Changing a minibinder against GH3.10-like

The target is indole-3-acetic acid-amido synthetase GH3.10-like, from Mesangiospermae, or possibly one domain of it.

Target sequence: MAGLYRYRLGDVVEVAGFHNGTPKLNFICRRKLILTVNIDKNTEKDLQLVVERGSQLLSKYRAELVDFTSCADVVHQPGHYIIYWEIKGDVEERVLGECCREMDASFVDHGYVVSRRTNSIGPLELCIVERGTFKKILDHFIGNGAALSQFKTPRCTSNHMLLTILNVCTIKRFRSTAYS

Starting minibinder: QLPRYEADILSKTDKGKRKRLMVLINVDDPSKILVFNLYVDKDGNVRLERAKQPDAYIDENGDIVVDGVVYPDQ

Backbone model:
């Protein structure tokens, strides 16, 4: 079966010139992506801040977040956010559960807060993916090479192939106890 | 002021062989699309080479079409 896909990098670029048919790209900004279930609206910047707050807990255990992305599950009711983390270092499940709770409690978007309080959005889900998953994703979609090292995984996605890889590579799952 | 583009990667896998394109879609005029062949050379370096006279457009479903191949917008 032939595989056909479109992977949106999320970057806006200018073409500054060509050298032997190879473009010279200037990276301008990220395309604005919004994570939403119902009345909530969280941008990549919002997600980055939430993840930064949650991942700060890892530094106490000499671990670090390698990369992350997110999606919204709107198939199951109530819908909820899923955040995928790749971690370097060994971290107890108790600490990862705290990271999940901290992230969920850190969203400040009014629509998210109200929806969590009314159970119109379910608890945040944190999925820990095995080491090397985000490199595997970039290799799959873009290929190896330093020339494209500036392109990064978007902070939220609805790409079915990307989510399939993330879910297959998930080794641990946590649901937030915030708002309980 | 240089034109600005949103960058996408397109992939087609046929009989275990993968062909990748990079497409740059003008943010102000989506009918203006640049297409590059994306490949890894024999030294392992990722290369972009401008495709010669590609037939590329966005169809009514919002999917990108290049030389008759439809790449679903996911």
């Amino acid at each position: 079966m032939a595989g056909l896909y479109r992977y949106r990098l999320g970057d806006v670029v200018e073409v500054a010139g060509f050298h032997n048919g190879t473009p010279k790209l200037n990276f301008i900004c990220r395309r604005k992506l919004i994570l939403t279930v119902n009345i909530d609206k969280n941008t990549e910047k919002d997600l980055q801040l939430v993840v930064e707050r949650g991942s700060q807990l890892l530094s106490k255990y000499r671990a670090e977040l390698v990369d992350f992305t997110s999606c919204a599950d709107v198939v199951h009711q109530p819908g909820h956010y899923i955040i995928y983390w790749e971690i370097k270092g060994d971290v107890e499940e108790r600490v990862l559960g705290e990271c999940c709770r901290e992230m969920d409690a850190s969203f400040v978007d009014h629509g998210y807060v109200v929806s969590r309080r009314t159970n119109s959005i379910g608890p945040l889900e944190l999925c820990i993916v095995e080491r090397g998953t985000f490199k595997k994703i970039l290799d799959h979609f873009i290929g190896n090479g330093a020339a494209l090292s500036q392109f990064k995984t978007p902070r939220c996605t609805s790409n079915h192939m990307l989510l399939t890889i993330l879910n297959v590579c998930t080794i641990k799952r946590f649901r937030s106890t915030a708002y309980s | 002021q240089l034109p600005r583009y949103e960058a996408d990667i397109l992939s087609k896998t046929d009989k275990g062989k993968r062909k990748r394109l990079m497409v740059l879609i003008n943010v102000d005029d989506p009918s203006k699309i640049l297409v590059f062949n994306l490949y890894v050379d024999k030294d392992g370096n990722v290369r972009l080479e401008r495709a010669k006279q590609p037939d590329a457009y966005i169809d009514e479903n919002g999917d990108i079409v290049v030389d008759g191949v439809v790449y679903p917008d996911q």

Every structure and binding verdict here is a prediction from a modelled interface, not a measurement.

1. Binder Glu6 forms a salt bridge with target Arg31, while binder Arg20 hydrogen-bonds to the backbone of target Asp139 and rests against Ile142. Which way does E6R/R20P shift affinity? Prediction: downward. The model cannot place this candidate reliably. Arginine at 6 may repel target Arg31, and proline cannot donate hydrogen bonds. The starting sequence remains the working design.

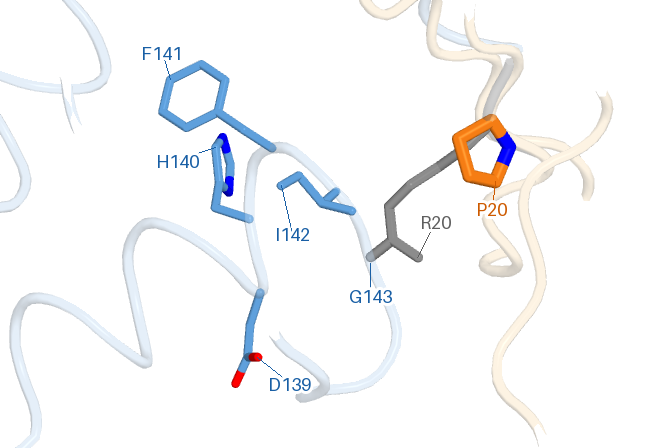
R20P near target Asp139 to Gly143, with the old side chain gray, the new one orange and target residues blue. Here and below, any dashes link polar atoms that lie close in one sampled model; only those that persist from model to model count as bonds in the text.

2. Binder Arg4 lies against target Val12 and Ile28 and pairs with Glu14; binder Arg20 holds the Asp139 backbone. What verdict would you give R4Y/R20Y? Prediction: unfavourable; binding goes down. No dependable pose emerges. Tyrosine lacks the charge to pair with target Glu14, a plausible cost.

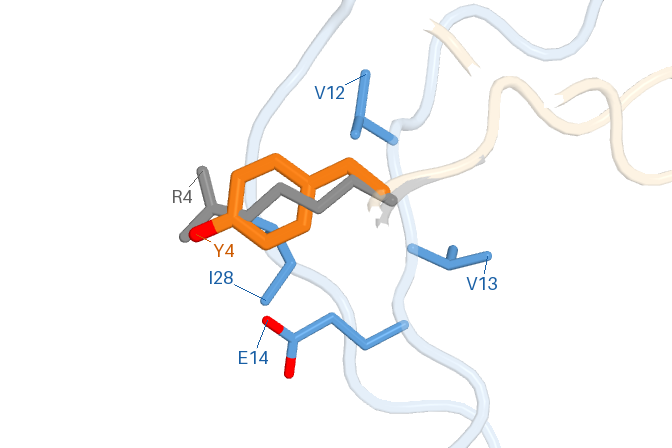
R4Y, laid onto the earlier design's pose, near target Val12, Glu14 and Ile28.

3. Binder Glu6, Arg20 and Ile64 touch target Arg31, Asp139 and Arg6, respectively. Does E6N/R20Y/I64L make the binder stick better? Prediction: no, binding worsens. The placement is uncertain, but removing two charged partners probably matters more than exchanging similar hydrophobic residues.

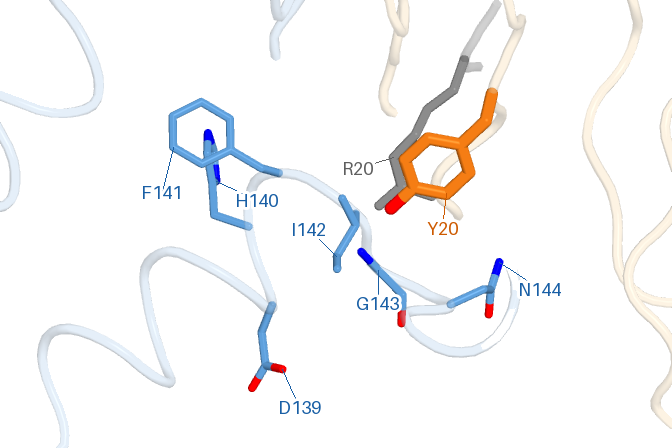
R20Y near target Asp139 to Asn144.

4. Binder Asp8 forms a salt bridge with target Arg6, binder Leu24 meets target Val13, and binder Phe36 meets target Phe18 and Pro23. Will D8N/L24F/F36Y let the binder engage more strongly? Prediction: no, less strongly. Without a trustworthy pose the cause stays open; the larger side chains may crowd their hydrophobic neighbours.

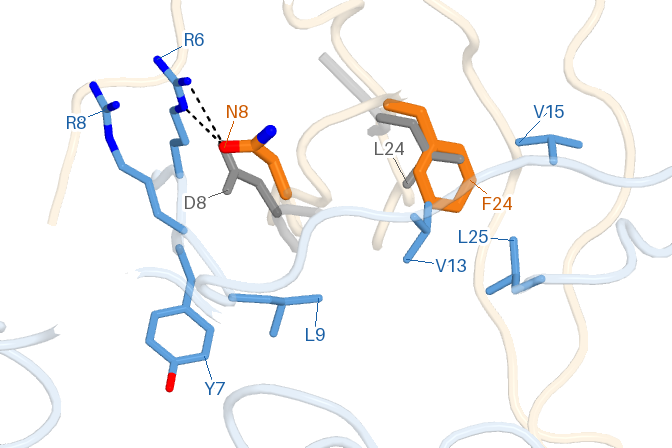
D8N/L24F near target Arg6, Arg8, Val13 and Leu25.

5. Binder Leu10 lies against target Arg6, and binder Lys12 against target Leu4. True or false: L10K/K12E boosts affinity. Prediction: false; affinity falls sharply. The model finds no convincing arrangement. Lysine at 10 would put positive charge beside target Arg6, which may repel it.

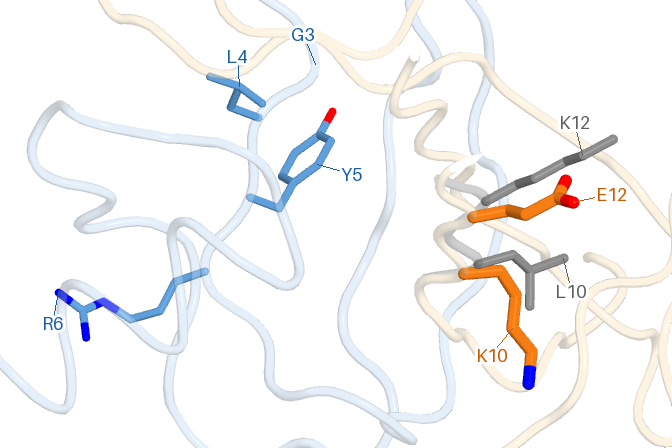
L10K/K12E near target Gly3 to Arg6.

6. Binder Glu6 pairs with target Arg31, and binder Arg20 contacts target Asp139 and Ile142. Is the interaction reinforced by E6A/R20M? Prediction: no, likely undermined. The pose is unresolved. Methionine could cover Ile142, but neither new side chain can replace the polar bonds.

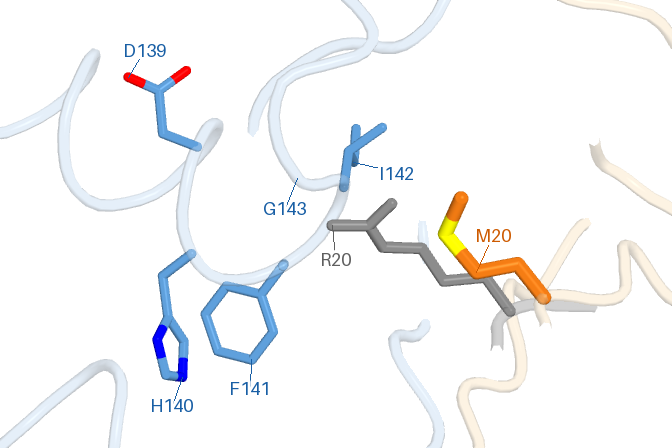
R20M near target Asp139 to Gly143.

7. Binder Ser11 pairs backbones with target Tyr5, rests on it and makes a further hydrogen bond to it. Binder Leu38 only grazes target Ile142 and Leu148. Which way does S11T/L38F move affinity? Prediction: upward. Binder Thr11 keeps the pairing and packing without the extra bond, and Phe38 settles against target Ile142. Threonine suits strands and phenylalanine offers more hydrophobic surface, so either could help. This becomes the working design.

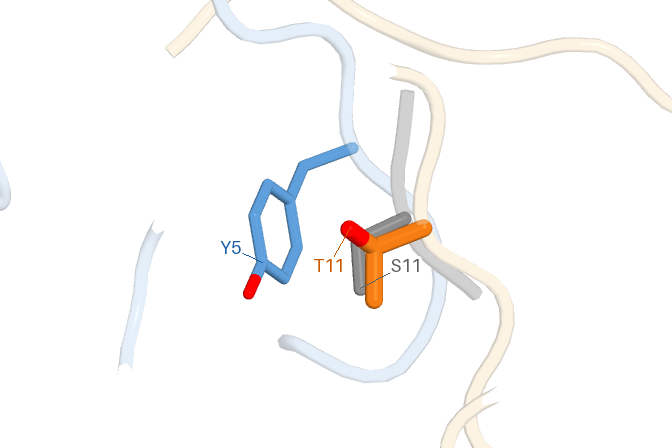
S11T beside target Tyr5.

8. Binder Asp8 has its salt bridge with target Arg6, and binder Val46 makes a backbone hydrogen bond to target Gln150. Binder Asp73 now only brushes target Arg6 and Arg8. How would you judge D8S/V46I/D73L? Prediction: very favourable; binding rises greatly. Binder Ser8 hydrogen-bonds to target Arg6, Leu73 lies against that same arginine, and Ile46 reaches target Phe151. Arginine has a greasy stem as well as a charged tip, so added packing may outweigh the lost salt bridge. All three changes join the working design.

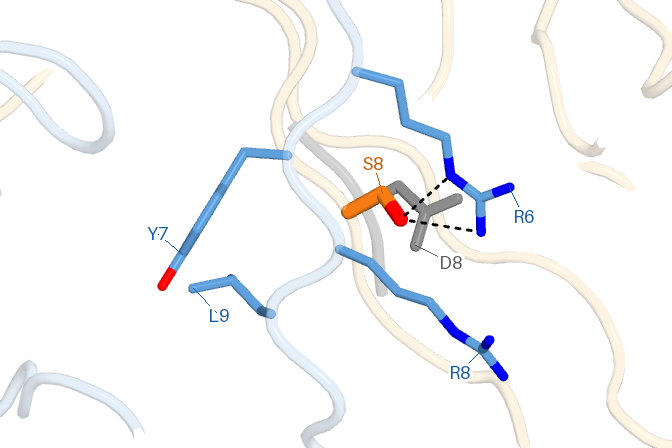
D8S near target Arg6 to Leu9.

9. Binder Thr11 pairs with and rests on target Tyr5, while binder Val70 hardly reaches target Leu4. Does T11Y/V70A help the binder stick? Prediction: no, binding is much worse. The new residues keep those contacts, but binder Thr13 leaves target Gly3, and binder Arg20 loses bonds to the backbone of target His140 and Phe141. The bulky ring may push neighbouring contacts apart.

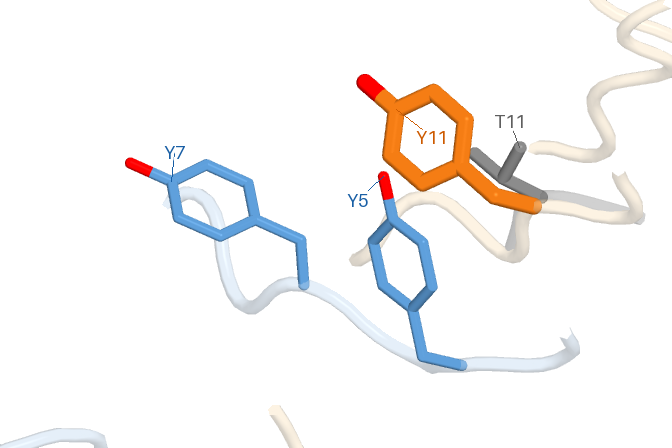
T11Y near target Tyr5 and Tyr7, with the old binder laid onto the new pose.

10. Binder Ile64 and Leu73 both lie against target Arg6. Will I64A/L73M tighten the engagement? Prediction: no, it becomes far weaker. Both still touch Arg6, and Met73 adds target Arg8, but binder Ile9 and Phe38 lose target Ile142 and Phe151, respectively. Shrinking position 64 may loosen the binder's own packing.

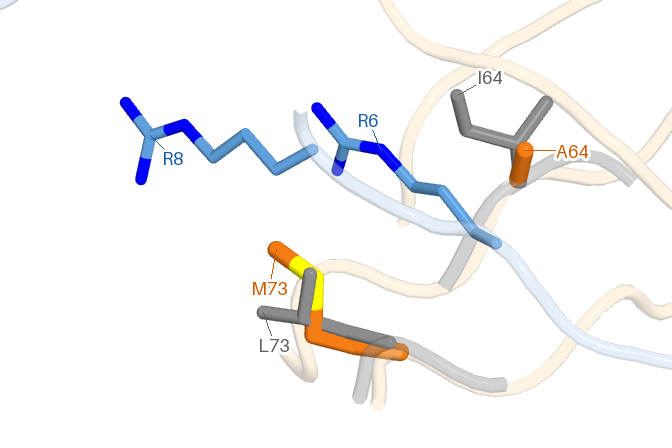
I64A/L73M near target Arg6 and Arg8.

11. Binder Ile9 pairs backbones with target Tyr7 and touches Leu9 and Ile142; binder Thr11 pairs with target Tyr5. True or false: I9W/T11W raises affinity. Prediction: false; it drops steeply. No reliable complex results. Two tryptophans on one face of the strand may be too bulky for it to pair.

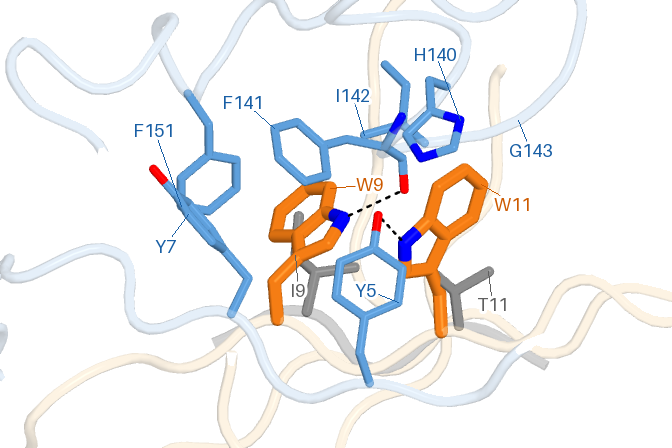
I9W/T11W near target Tyr5, Tyr7, Ile142 and Phe151.

12. Binder Glu6 now forms salt bridges with target Arg8 and Arg31. Binder Lys12 and Pro72 touch target Leu4, and Pro72 also pairs backbones with target Arg6. Would E6S/K12R/P72G reinforce the interaction? Prediction: no, it is likely much undermined. The pose is doubtful. Serine gives up both salt bridges, and glycine may leave the binder's tail too flexible.

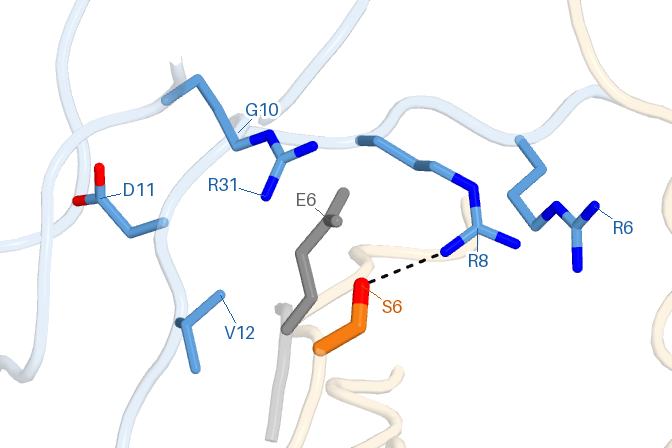
E6S near target Arg8, Gly10 and Arg31.

13. Binder Tyr39 has no consistent target contact, and binder Ile58 only skims target Arg6. In which direction does Y39E/I58L take affinity? Prediction: upward. Neither position gains a contact, so direct interactions do not explain the result. Binder Val40 newly meets target Gly143 and Ala146 while binder Ile9 leaves target Ile142, suggesting a subtle repositioning. Both changes enter the working design.

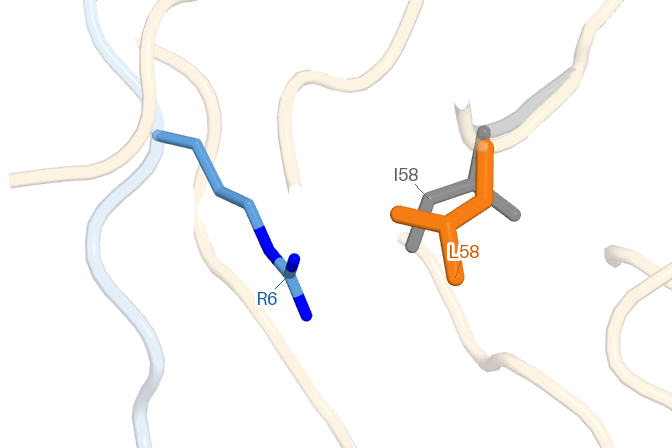
I58L beside target Arg6.

14. Binder Thr11 pairs with target Tyr5, and binder Asp41 grazes target Asn144 and Gly145. Binder Arg20 now hydrogen-bonds along the target backbone from Asp139 to Ile142. What is your verdict on T11D/R20M/D41P? Prediction: strongly unfavourable for binding. The model settles on no clear placement. Methionine cannot supply arginine's bonds, and aspartate and proline both tend to disrupt strands.

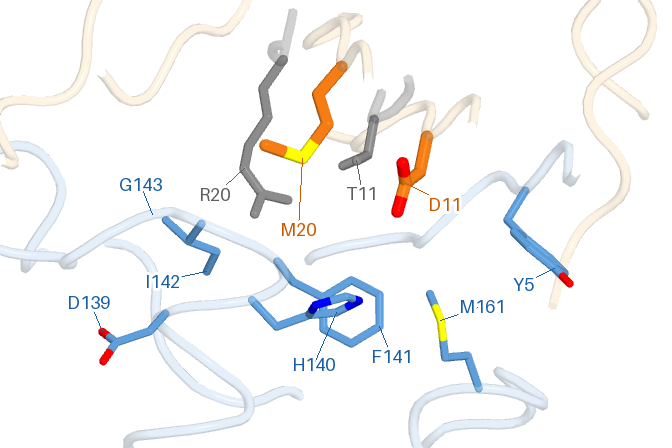
T11D/R20M near target Tyr5 and Asp139 to Gly143.

15. Binder Leu2 rests on target Glu14, and binder Leu73 on target Arg6. Binder Arg50 touches target Phe18 and pairs backbones with Gly21. Would the binder stick better with L2D/R50H/L73M? Prediction: no, far worse. His50 keeps the old contacts and Met73 adds target Arg8. However, Asp2 brings negative charge close to target Glu14, whose salt bridge with binder Arg4 disappears. Repulsion is a likely contributor.

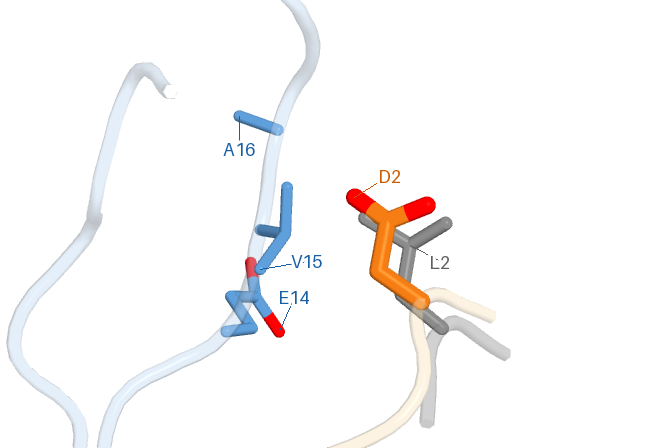
L2D near target Glu14, Val15 and Ala16.

16. Binder Lys42 brushes target Asn144, Gly145 and Leu148, and binder Leu58 brushes target Arg6. Binder Gln74 touches target Tyr5 and Met161 and hydrogen-bonds with Arg6 and His160. Will K42A/L58V/Q74Y give a firmer hold? Prediction: no, a much weaker one. Tyr74 keeps the packing but trades both bonds for one backbone bond to target Asn159. Binder Val40 also slips from target Gly143 and Ala146 to Gly145. Either shift could contribute.

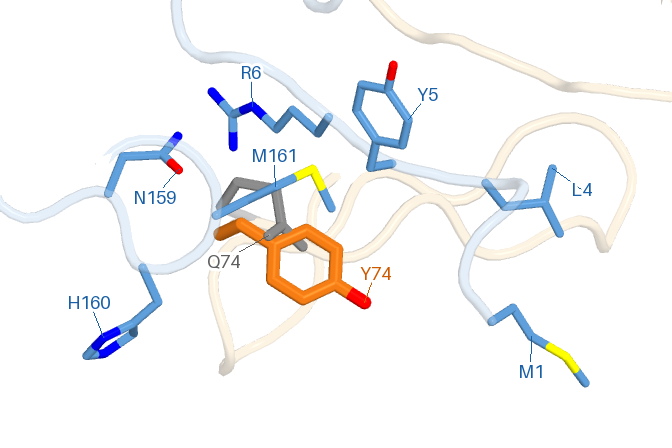
Q74Y near target Tyr5, Arg6 and Asn159 to Met161.

17. Binder Phe36 lies against target Phe18 and Pro23, while binder Lys42 has only its glancing contacts around target Asn144. True or false: F36Q/K42E increases affinity. Prediction: false; it falls a long way. Gln36 retains Pro23 but loses Phe18, and binder Leu24 leaves target Val13. A polar amide probably suits this hydrophobic patch poorly.

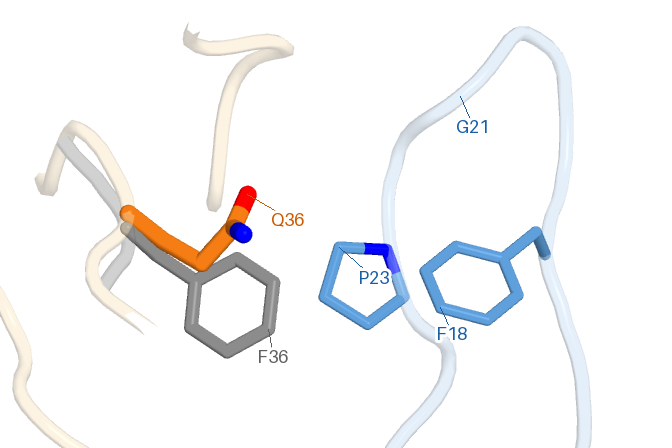
F36Q near target Phe18, Gly21 and Pro23.

18. Binder Ser8 hydrogen-bonds to target Arg6, and binder Arg20 to the target backbone from Asp139 to Ile142. Is the interaction strengthened by S8A/R20H? Prediction: no, it is likely greatly weakened. No credible pose is found. Alanine lacks the hydroxyl, and histidine is probably too short, with too few donors, to replace arginine.

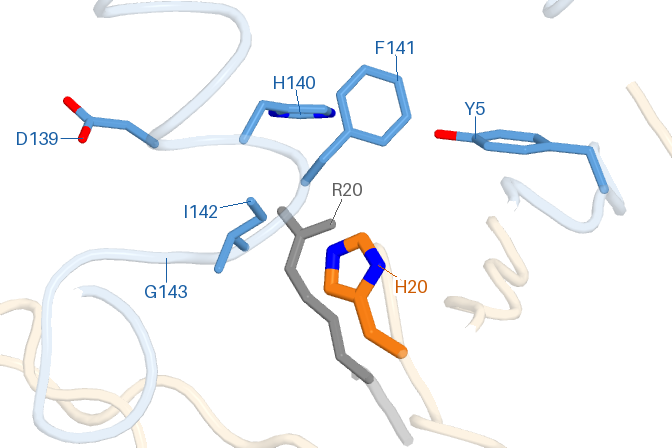
R20H near target Tyr5 and Asp139 to Gly143.

The best design is candidate 13, which carries D8S/S11T/L38F/Y39E/V46I/I58L/D73L. Its interface is modelled with confidence, and it is predicted to bind far better than the start.

Final sequence: QLPRYEASILTKTDKGKRKRLMVLINVDDPSKILVFNFEVDKDGNIRLERAKQPDAYLDENGDIVVDGVVYPLQ

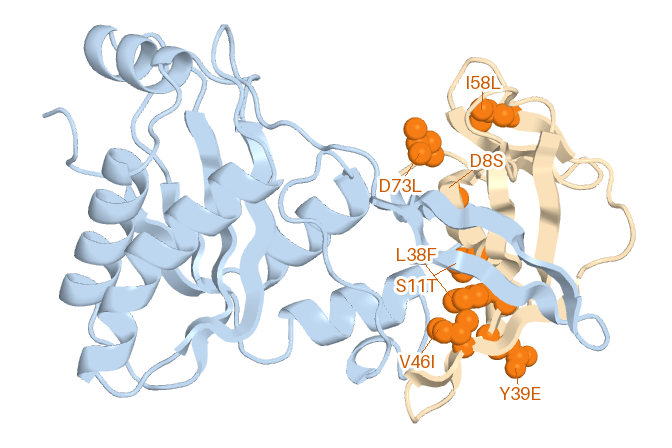
The final complex, with the target pale blue, the binder pale orange and side chains that differ from the start as orange spheres.

Every candidate combines changes, so preferences at single positions are inferences. The predictions favor a binder whose strand from Tyr5 to Thr13 pairs backbones with the target between Gly3 and Val13. Along that strand, they favor glutamate at 6 for target Arg8 and Arg31, serine at 8 for target Arg6, and compact threonine at 11 against target Tyr5. Around it, binder Arg4 pairs with target Glu14, Arg20 bonds to the target backbone from Asp139 to Ile142, and Gln74 bonds to target Arg6 and His160.

Hydrophobic side chains complete the favored interface: binder Phe36 on target Phe18 and Pro23; Phe38, Val40 and Ile46 across target Ile142 and Phe151; and Leu10, Ile64 and Leu73 around target Arg6. The predictions argue against replacing binder Glu6 or Arg20, putting large rings at 9 or 11, putting a polar residue at 36, and placing like charges beside target Glu14, Arg6 or Arg31.